Client: How does an antibody grip a mostly helical surface where greasy side chains lie among charged glutamates and lysines? My target is an ABM domain-containing protein from Dictyostelium.

Target sequence: MSSTQQVNVLAIASCKPEFTQEFIEFFKTIVKESRKEKGMIKYDLNQDSVNPNVFYVCEEYKSMADFEFHKTTPHFLSMVKYVEGKVESLEIKLMKPIE

Starting antibody Fv: VH: QVQLVQSGGEVKKPGASVKVSCKASGYGFQLYAISWVRQAPGQGLEWMGWISLLSGFTNYEQKFQGRVTMTTDTSTGTAYMELRSLTSDDTAVYYCARGLYGGIPVGEDDDDDVWGQGTTVTVSS VL: DIQLTQSPDSLAVSLGERATINCKSSQSVYNEYYGKDLLAWYQQKPGQPPKLLIYWASNRESGVPDRFSGSGSGTDFTLTISSLQAEDVAVYYCQQGTYNLTTFGGGTKVDIK

Predicted complex (target, then binder):
Amino acid sequence: MSSTQQVNVLAIASCKPEFTQEFIEFFKTIVKESRKEKGMIKYDLNQDSVNPNVFYVCEEYKSMADFEFHKTTPHFLSMVKYVEGKVESLEIKLMKPIE
Amino acid sequence: QVQLVQSGGEVKKPGASVKVSCKASGYGFQLYAISWVRQAPGQGLEWMGWISLLSGFTNYEQKFQGRVTMTTDTSTGTAYMELRSLTSDDTAVYYCARGLYGGIPVGEDDDDDVWGQGTTVTVSS
Amino acid sequence: DIQLTQSPDSLAVSLGERATINCKSSQSVYNEYYGKDLLAWYQQKPGQPPKLLIYWASNRESGVPDRFSGSGSGTDFTLTISSLQAEDVAVYYCQQGTYNLTTFGGGTKVDIK
Repeated sequence: MSSTQQVNVLAIASCKPEFTQEFIEFFKTIVKESRKEKGMIKYDLNQDSVNPNVFYVCEEYKSMADFEFHKTTPHFLSMVKYVEGKVESLEIKLMKPIE
Repeated sequence: QVQLVQSGGEVKKPGASVKVSCKASGYGFQLYAISWVRQAPGQGLEWMGWISLLSGFTNYEQKFQGRVTMTTDTSTGTAYMELRSLTSDDTAVYYCARGLYGGIPVGEDDDDDVWGQGTTVTVSS
Repeated sequence: DIQLTQSPDSLAVSLGERATINCKSSQSVYNEYYGKDLLAWYQQKPGQPPKLLIYWASNRESGVPDRFSGSGSGTDFTLTISSLQAEDVAVYYCQQGTYNLTTFGGGTKVDIK
């Protein structure tokens, strides 16, 4: 995996239904802070069109080093603590762009 | 709650390799990194590097570059550190520790300062 | 590339008296995302792994007695034990985690005089 290759990430989270609105408000803050990172190309929160408690975070980083930097930030730590308490399932896929 | 359990102590001859394991328990472990830190008898703490459990990305201290390999087995939640071409200077207790990348100190929860029990590696001629 | 220099290498302090340990970094350990100096202090007793005492220069870890405090900013940091107890006999390390690298200080051995 090249240190200069763009890294794409898809995170799929299912929260308990009673926490759906709380999840949205919390992750809006994570989106805002993540988008300030110099190595962040894209960080978008999306809700499933059918299941309102299912969410997709679409992320694009300039490099693997930038993805690893993201994981050192206080907003990443805050997100980790939130998902440990509120999220029923979490799947994370590391991907490379096809150009 | 997170625990890190390391493999047992080993006695090695100069020129051999050693591979130490560190098994994590608890959920959410793959979102963190594992650092490896060693301590020779009567000496201070020496950071060796870290590995991302999600991506397998590694960052090694320059002193160990070329002699150390860190790997993971995500199916078992186990991190490994292999040190090659051992000398008597490598006699030490080897610790694994959970933390953010680069060892950023975060102590907000009881789970944020988690160290393995240590693995004694003795290199004797 | 950051170096941490602790002083003194050892000190002996009478029971109930103040112990002061210094840590100087070769460059700033401030992280703008945290708004904090990413400097920690660890205590280590023989045969045990290190135990976190202070994080972000001055924040006391849960369960750490009030007699432990951290201070300083930028490159100059201090760990203070306001009233040394018998159980505080240990080696103390500062640690930084900026720039995706970890560095420990050389350690300070604290004994009862």

Consultant: It has to cover the nonpolar patches while leaving the charges with water or a partner. Every structure and binding effect I describe is computed rather than measured. Antibody residues are marked heavy or light, and numbering runs sequentially along each chain.

Client: Does light Tyr34Phe, in CDR-L1, weaken or strengthen binding?

Consultant: Neither; predicted binding is steady, so the starting design remains the running best. The tyrosine hydrogen-bonds to the backbone of target Thr72 and rests against Thr73 and Pro74. Phenylalanine loses the bond but touches all three, suggesting that the hydroxyl is dispensable.

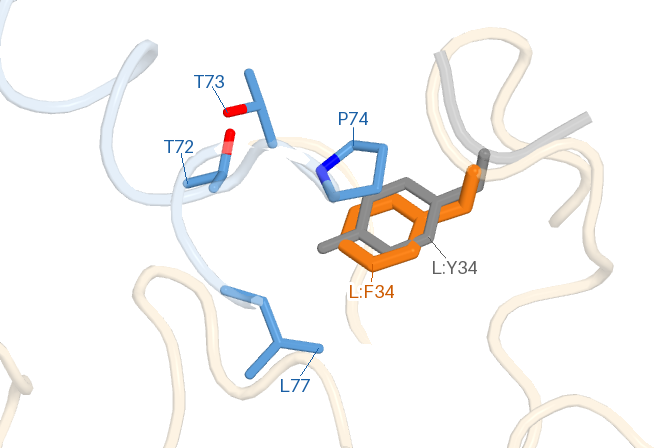
Light Tyr34Phe, with the old side chain in gray, the new in orange, and target Thr72, Thr73 and Pro74 in blue. These views use one predicted model apiece and draw its polar contacts as dashes; only those that persist from model to model count as bonds in the text.

Client: Determine whether binding rises after heavy Tyr101Trp, in CDR-H3.

Consultant: No, it stays flat in the prediction, and the swap is set aside. Tyrosine lies against target Lys71 and Thr72, whereas tryptophan meets only Thr72. The larger ring seems to buy nothing.

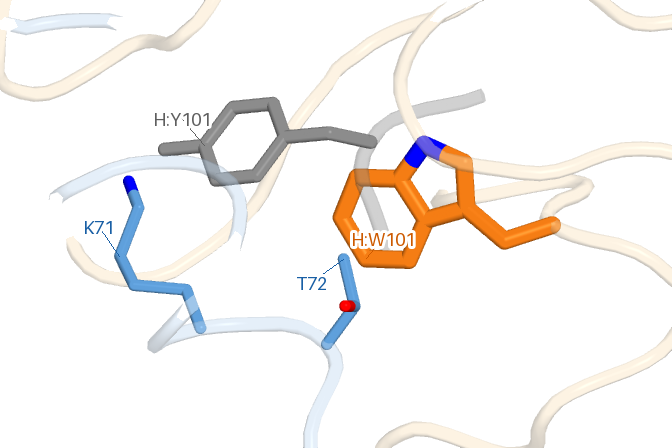
Heavy Tyr101Trp beside target Lys71 and Thr72, with the old binder laid onto the new pose.

Client: What's light Tyr99Phe, in CDR-L3, likely to do to binding?

Consultant: Likely enhance it, and this becomes the running best. Tyrosine has no stable contact, but phenylalanine settles against target Ala65, Glu68, Phe69 and Thr72. Without a hydroxyl that is costly to bury, the ring can probably sit closer to the helix.

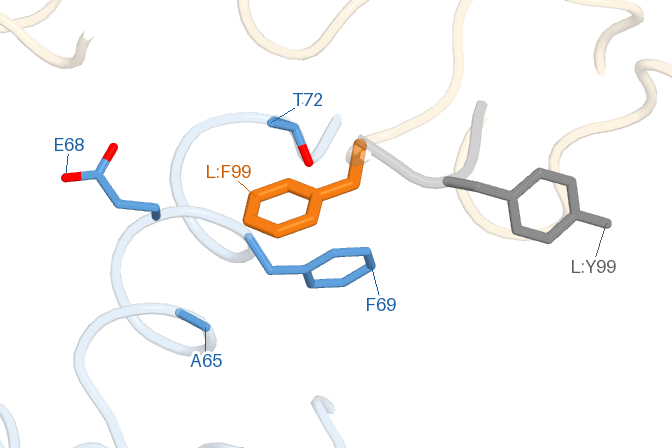
Light Tyr99Phe with target Ala65, Glu68, Phe69 and Thr72.

Client: What does heavy Phe57Tyr, in CDR-H2, do to binding?

Consultant: Nothing notable; modelled binding holds steady, and phenylalanine stays. Either ring covers target Met64, Ala65 and Glu68, so a hydroxyl appears tolerable here. Elsewhere, heavy Asp111 comes near the like charge of target Glu84.

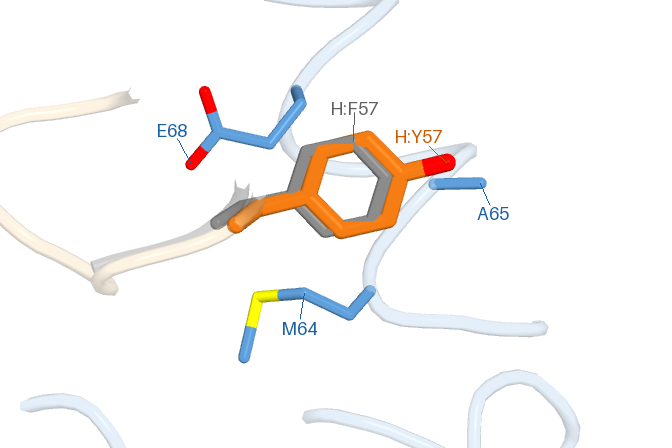
Heavy Phe57Tyr with target Met64, Ala65 and Glu68.

Client: Does light Tyr33Leu, in CDR-L1, weaken or strengthen binding?

Consultant: It weakens predicted binding, so tyrosine stays. Both residues touch target Phe69 and Pro74, and the variant even adds contacts, including a hydrogen bond from heavy Tyr27 to the backbone of target Leu90. The contacts don't explain the loss, though a flat ring may suit that patch better.

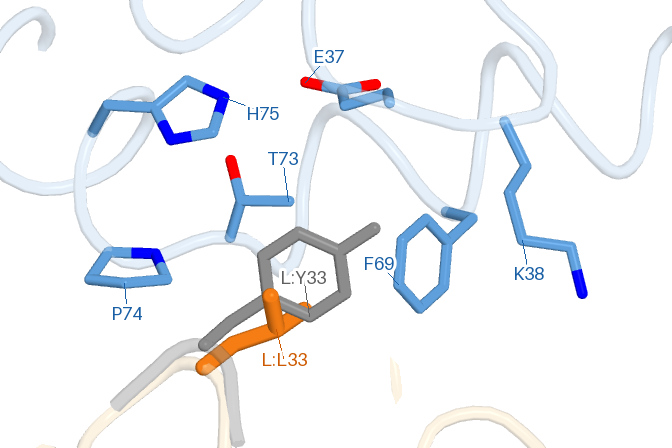
Light Tyr33Leu with target Phe69, Pro74 and their neighbours.

Client: Determine whether binding rises after heavy Tyr101Gly.

Consultant: Yes, it is predicted to rise, and the swap joins light Phe99 in the running best. Glycine only grazes target Lys71 and Thr72, where tyrosine rests, but heavy Leu100 now reaches target Thr72 and heavy Leu31 reaches target Leu90. Since neither ring does as well, extra room or backbone freedom may help the loop settle.

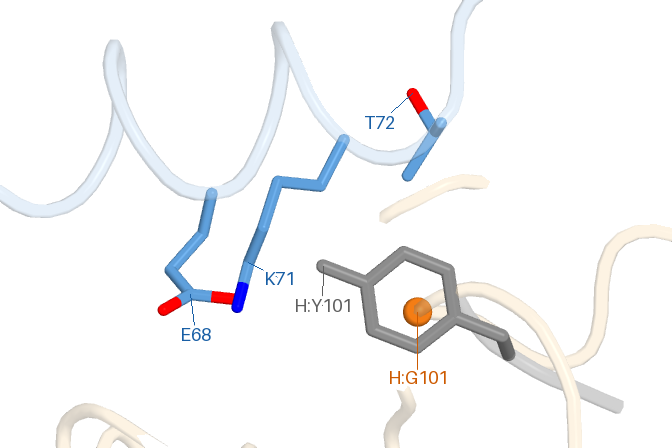
Heavy Tyr101Gly with target Glu68, Lys71 and Thr72.

Client: What's heavy Asp113Val, in CDR-H3, likely to do to binding?

Consultant: Likely diminish it greatly, so it is dropped. Neither residue holds a contact with the target, yet heavy Leu100 and Ile104 both leave target Thr72, and heavy Leu31 leaves target Leu90. The aspartate may support the loop's shape.

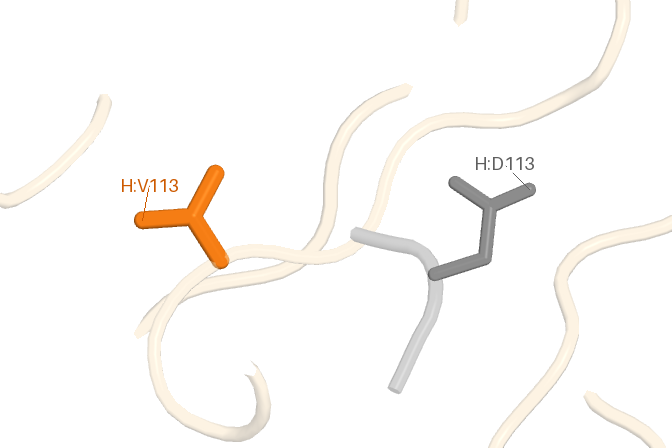
Heavy Asp113Val, with the old binder laid onto the new pose and no target residue close enough to draw.

Client: What does light Tyr34His do to binding?

Consultant: It weakens computed binding, and tyrosine stays. Histidine keeps the backbone hydrogen bond to target Thr72 and the contacts with Thr73 and Pro74, but heavy Leu31, Tyr32 and Leu100 lose target Phe76, Val80 and Thr72, respectively. Given the phenylalanine round, a larger, less polar ring seems to matter more than that bond.

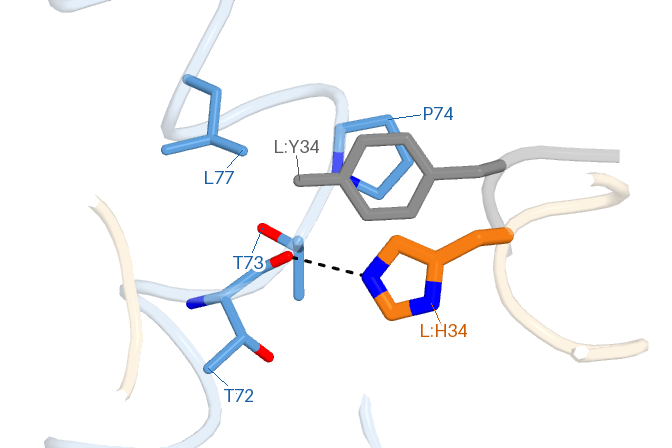
Light Tyr34His with target Thr72, Thr73, Pro74 and Leu77.

Client: Does heavy Phe57Ile weaken or strengthen binding?

Consultant: It weakens predicted binding sharply and is discarded. Phenylalanine spans target Met64, Ala65 and Glu68, while the isoleucine variant cannot be placed reliably, leaving its contacts unknown. A branched chain may be a poor substitute for a flat face.

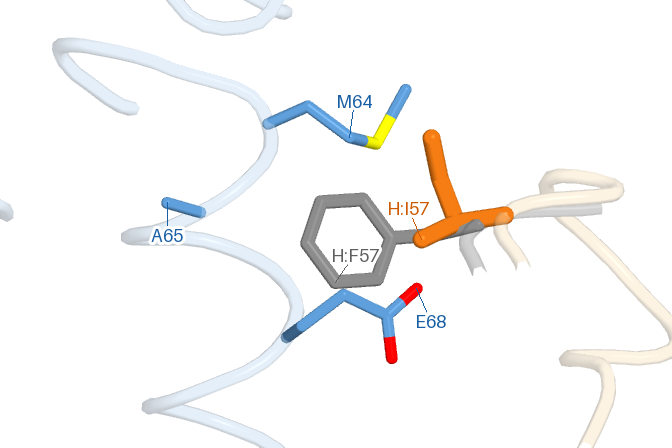
Heavy Phe57Ile with target Met64, Ala65 and Glu68.

Client: Determine whether binding rises after light Phe99Leu.

Consultant: No, it falls in the prediction, so phenylalanine stays. Leucine keeps target Phe69 and touches Thr72, but gives up Ala65 and Glu68. Being nonpolar is apparently insufficient without the ring's reach.

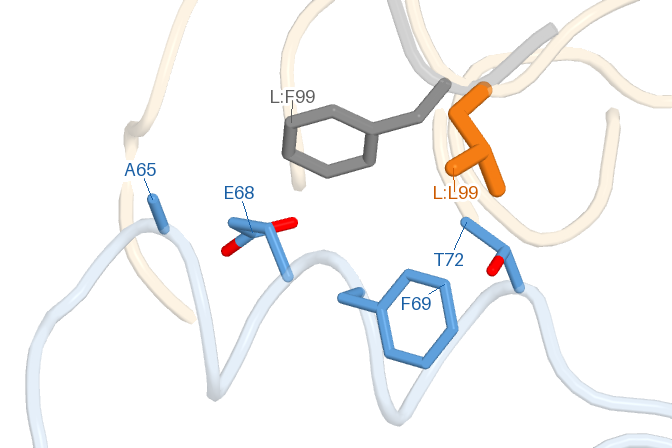
Light Phe99Leu with target Ala65, Glu68, Phe69 and Thr72.

Client: What's heavy Phe57Arg likely to do to binding?

Consultant: Likely diminish it severely, and the running best stands. Arginine could in principle pair with target Glu68, but no trustworthy pose emerges. With tyrosine tolerated and isoleucine not, the patch around target Met64 seems to prefer an aromatic ring.

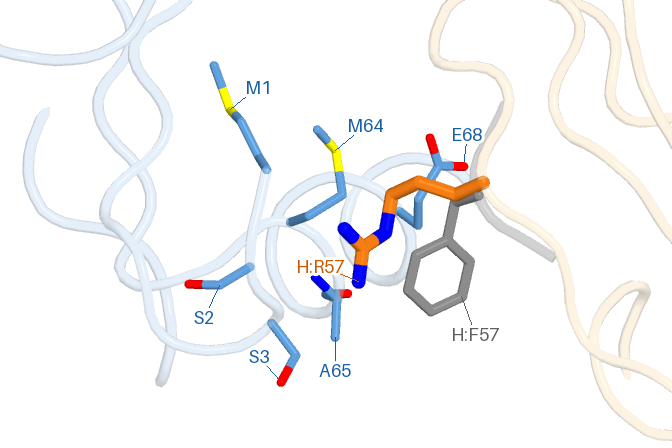
Heavy Phe57Arg laid onto the earlier design's pose, near target Met64, Ala65 and Glu68.

Client: What does heavy Ile104Asn, in CDR-H3, do to binding?

Consultant: It weakens modelled binding and isn't kept. Isoleucine leans on target Thr72, while asparagine finds no lasting partner. Heavy Leu100 and Val106 also lose target Thr72 and Leu77, respectively, so a polar residue here may loosen the loop's nonpolar cluster.

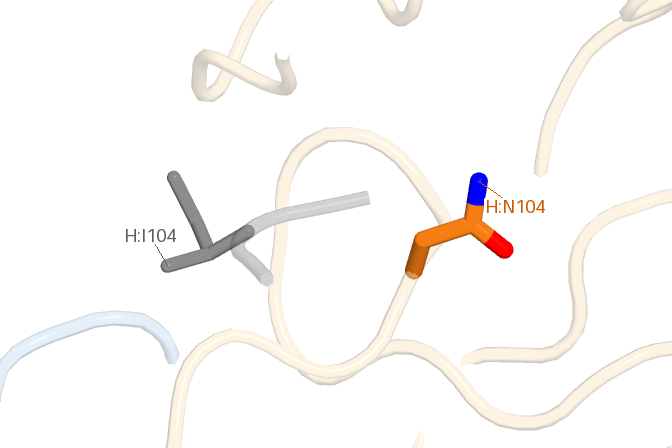
Heavy Ile104Asn, with the old binder laid onto the new pose and no target residue near enough to show.

Client: Does heavy Asp109Tyr, also in CDR-H3, weaken or strengthen binding?

Consultant: It weakens predicted binding greatly, so aspartate stays. Its salt bridge with target Lys81 gives way to ring contacts with Pro74 and Leu77, and heavy Leu31, Leu54 and Ile104 each lose packing. The new contacts probably cannot repay those losses.

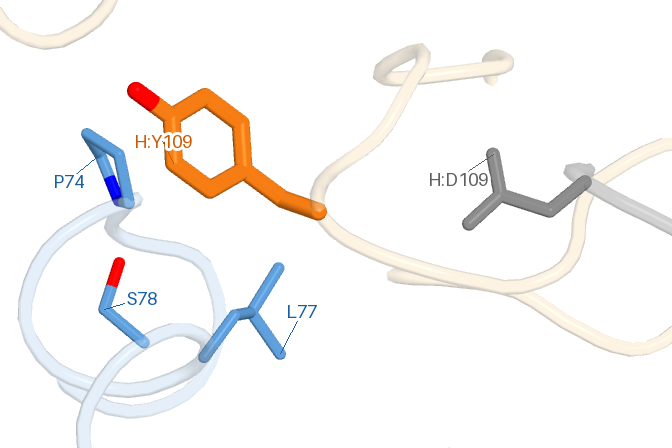
Heavy Asp109Tyr near target Pro74, Leu77 and Ser78, with the old binder laid onto the new pose.

Client: Determine whether binding rises after heavy Gly101Lys.

Consultant: No, computed binding falls steeply, and glycine stays. Lysine presses on target Thr72, which glycine only brushes, but heavy Leu31 loses target Phe76 and Leu90, and heavy Tyr32 loses target Val80. Renewed bulk may shift the antibody, and positive charge near target Lys71 could add to the cost.

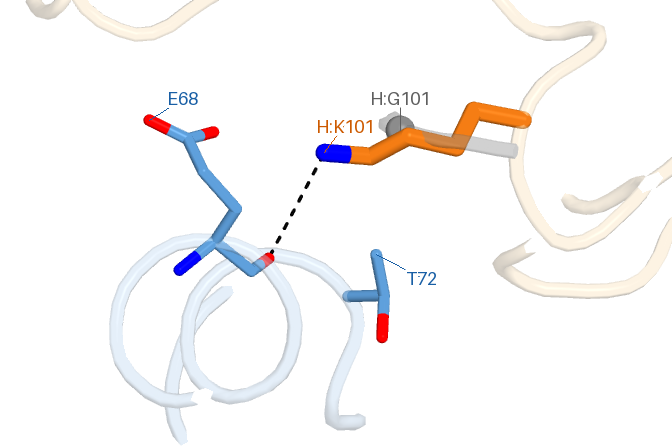
Heavy Gly101Lys near target Glu68 and Thr72, with the old binder laid onto the new pose.

Client: What's heavy Gly28Leu, in CDR-H1, likely to do to binding?

Consultant: Likely enhance it, giving a new running best. Glycine has no regular contact, whereas leucine reaches target Leu90 on a strand, and heavy Tyr27 gains target Glu84. This apparently outweighs heavy Leu31 leaving target Val80 and Leu90, and heavy Leu54 leaving target Ile92.

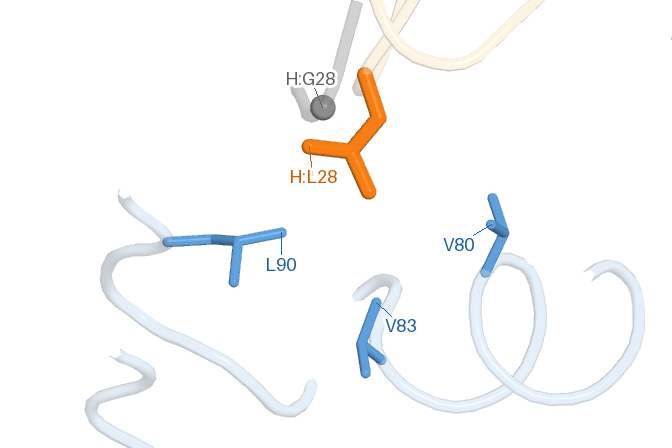
Heavy Gly28Leu with target Val80, Val83 and Leu90.

Client: Which design comes out best overall?

Consultant: The one with light Tyr99Phe + heavy Tyr101Gly + heavy Gly28Leu. It is predicted to bind far better than the start, and its interface is modelled with confidence.

Final sequence: VH: QVQLVQSGGEVKKPGASVKVSCKASGYLFQLYAISWVRQAPGQGLEWMGWISLLSGFTNYEQKFQGRVTMTTDTSTGTAYMELRSLTSDDTAVYYCARGLGGGIPVGEDDDDDVWGQGTTVTVSS VL: DIQLTQSPDSLAVSLGERATINCKSSQSVYNEYYGKDLLAWYQQKPGQPPKLLIYWASNRESGVPDRFSGSGSGTDFTLTISSLQAEDVAVYYCQQGTFNLTTFGGGTKVDIK

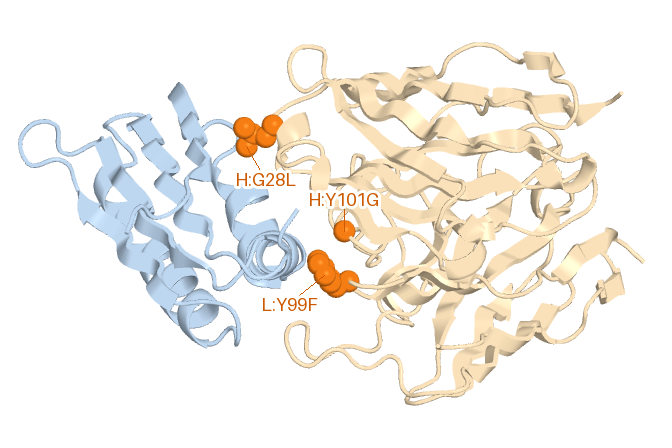
The whole final complex, with the target pale blue, the binder pale orange and the side chains that differ from the start as orange spheres.

Client: So what does this target want from a binder?

Consultant: The predictions favor aromatic rings along target Met64 to Pro74: phenylalanine or tyrosine at heavy 57 and light 34, tyrosine at light 33, and phenylalanine at light 99. They favor aliphatic side chains at heavy 28 and 104, against target Leu90 and Thr72, and glycine at heavy 101. Heavy Asp109 pairs with target Lys81. So does heavy Asp112, and heavy Ser52 and Ser55 hydrogen-bond to target Glu68, though no round tests those three.

They argue against replacing the rings with aliphatic side chains at heavy 57, light 33 or light 99, with arginine at heavy 57, or with histidine at light 34. Also disfavored are a hydroxyl on the light 99 ring, bulk at heavy 101, asparagine at heavy 104, and trading heavy Asp109 or Asp113 for something greasier, even though the latter has no steady hold on the target.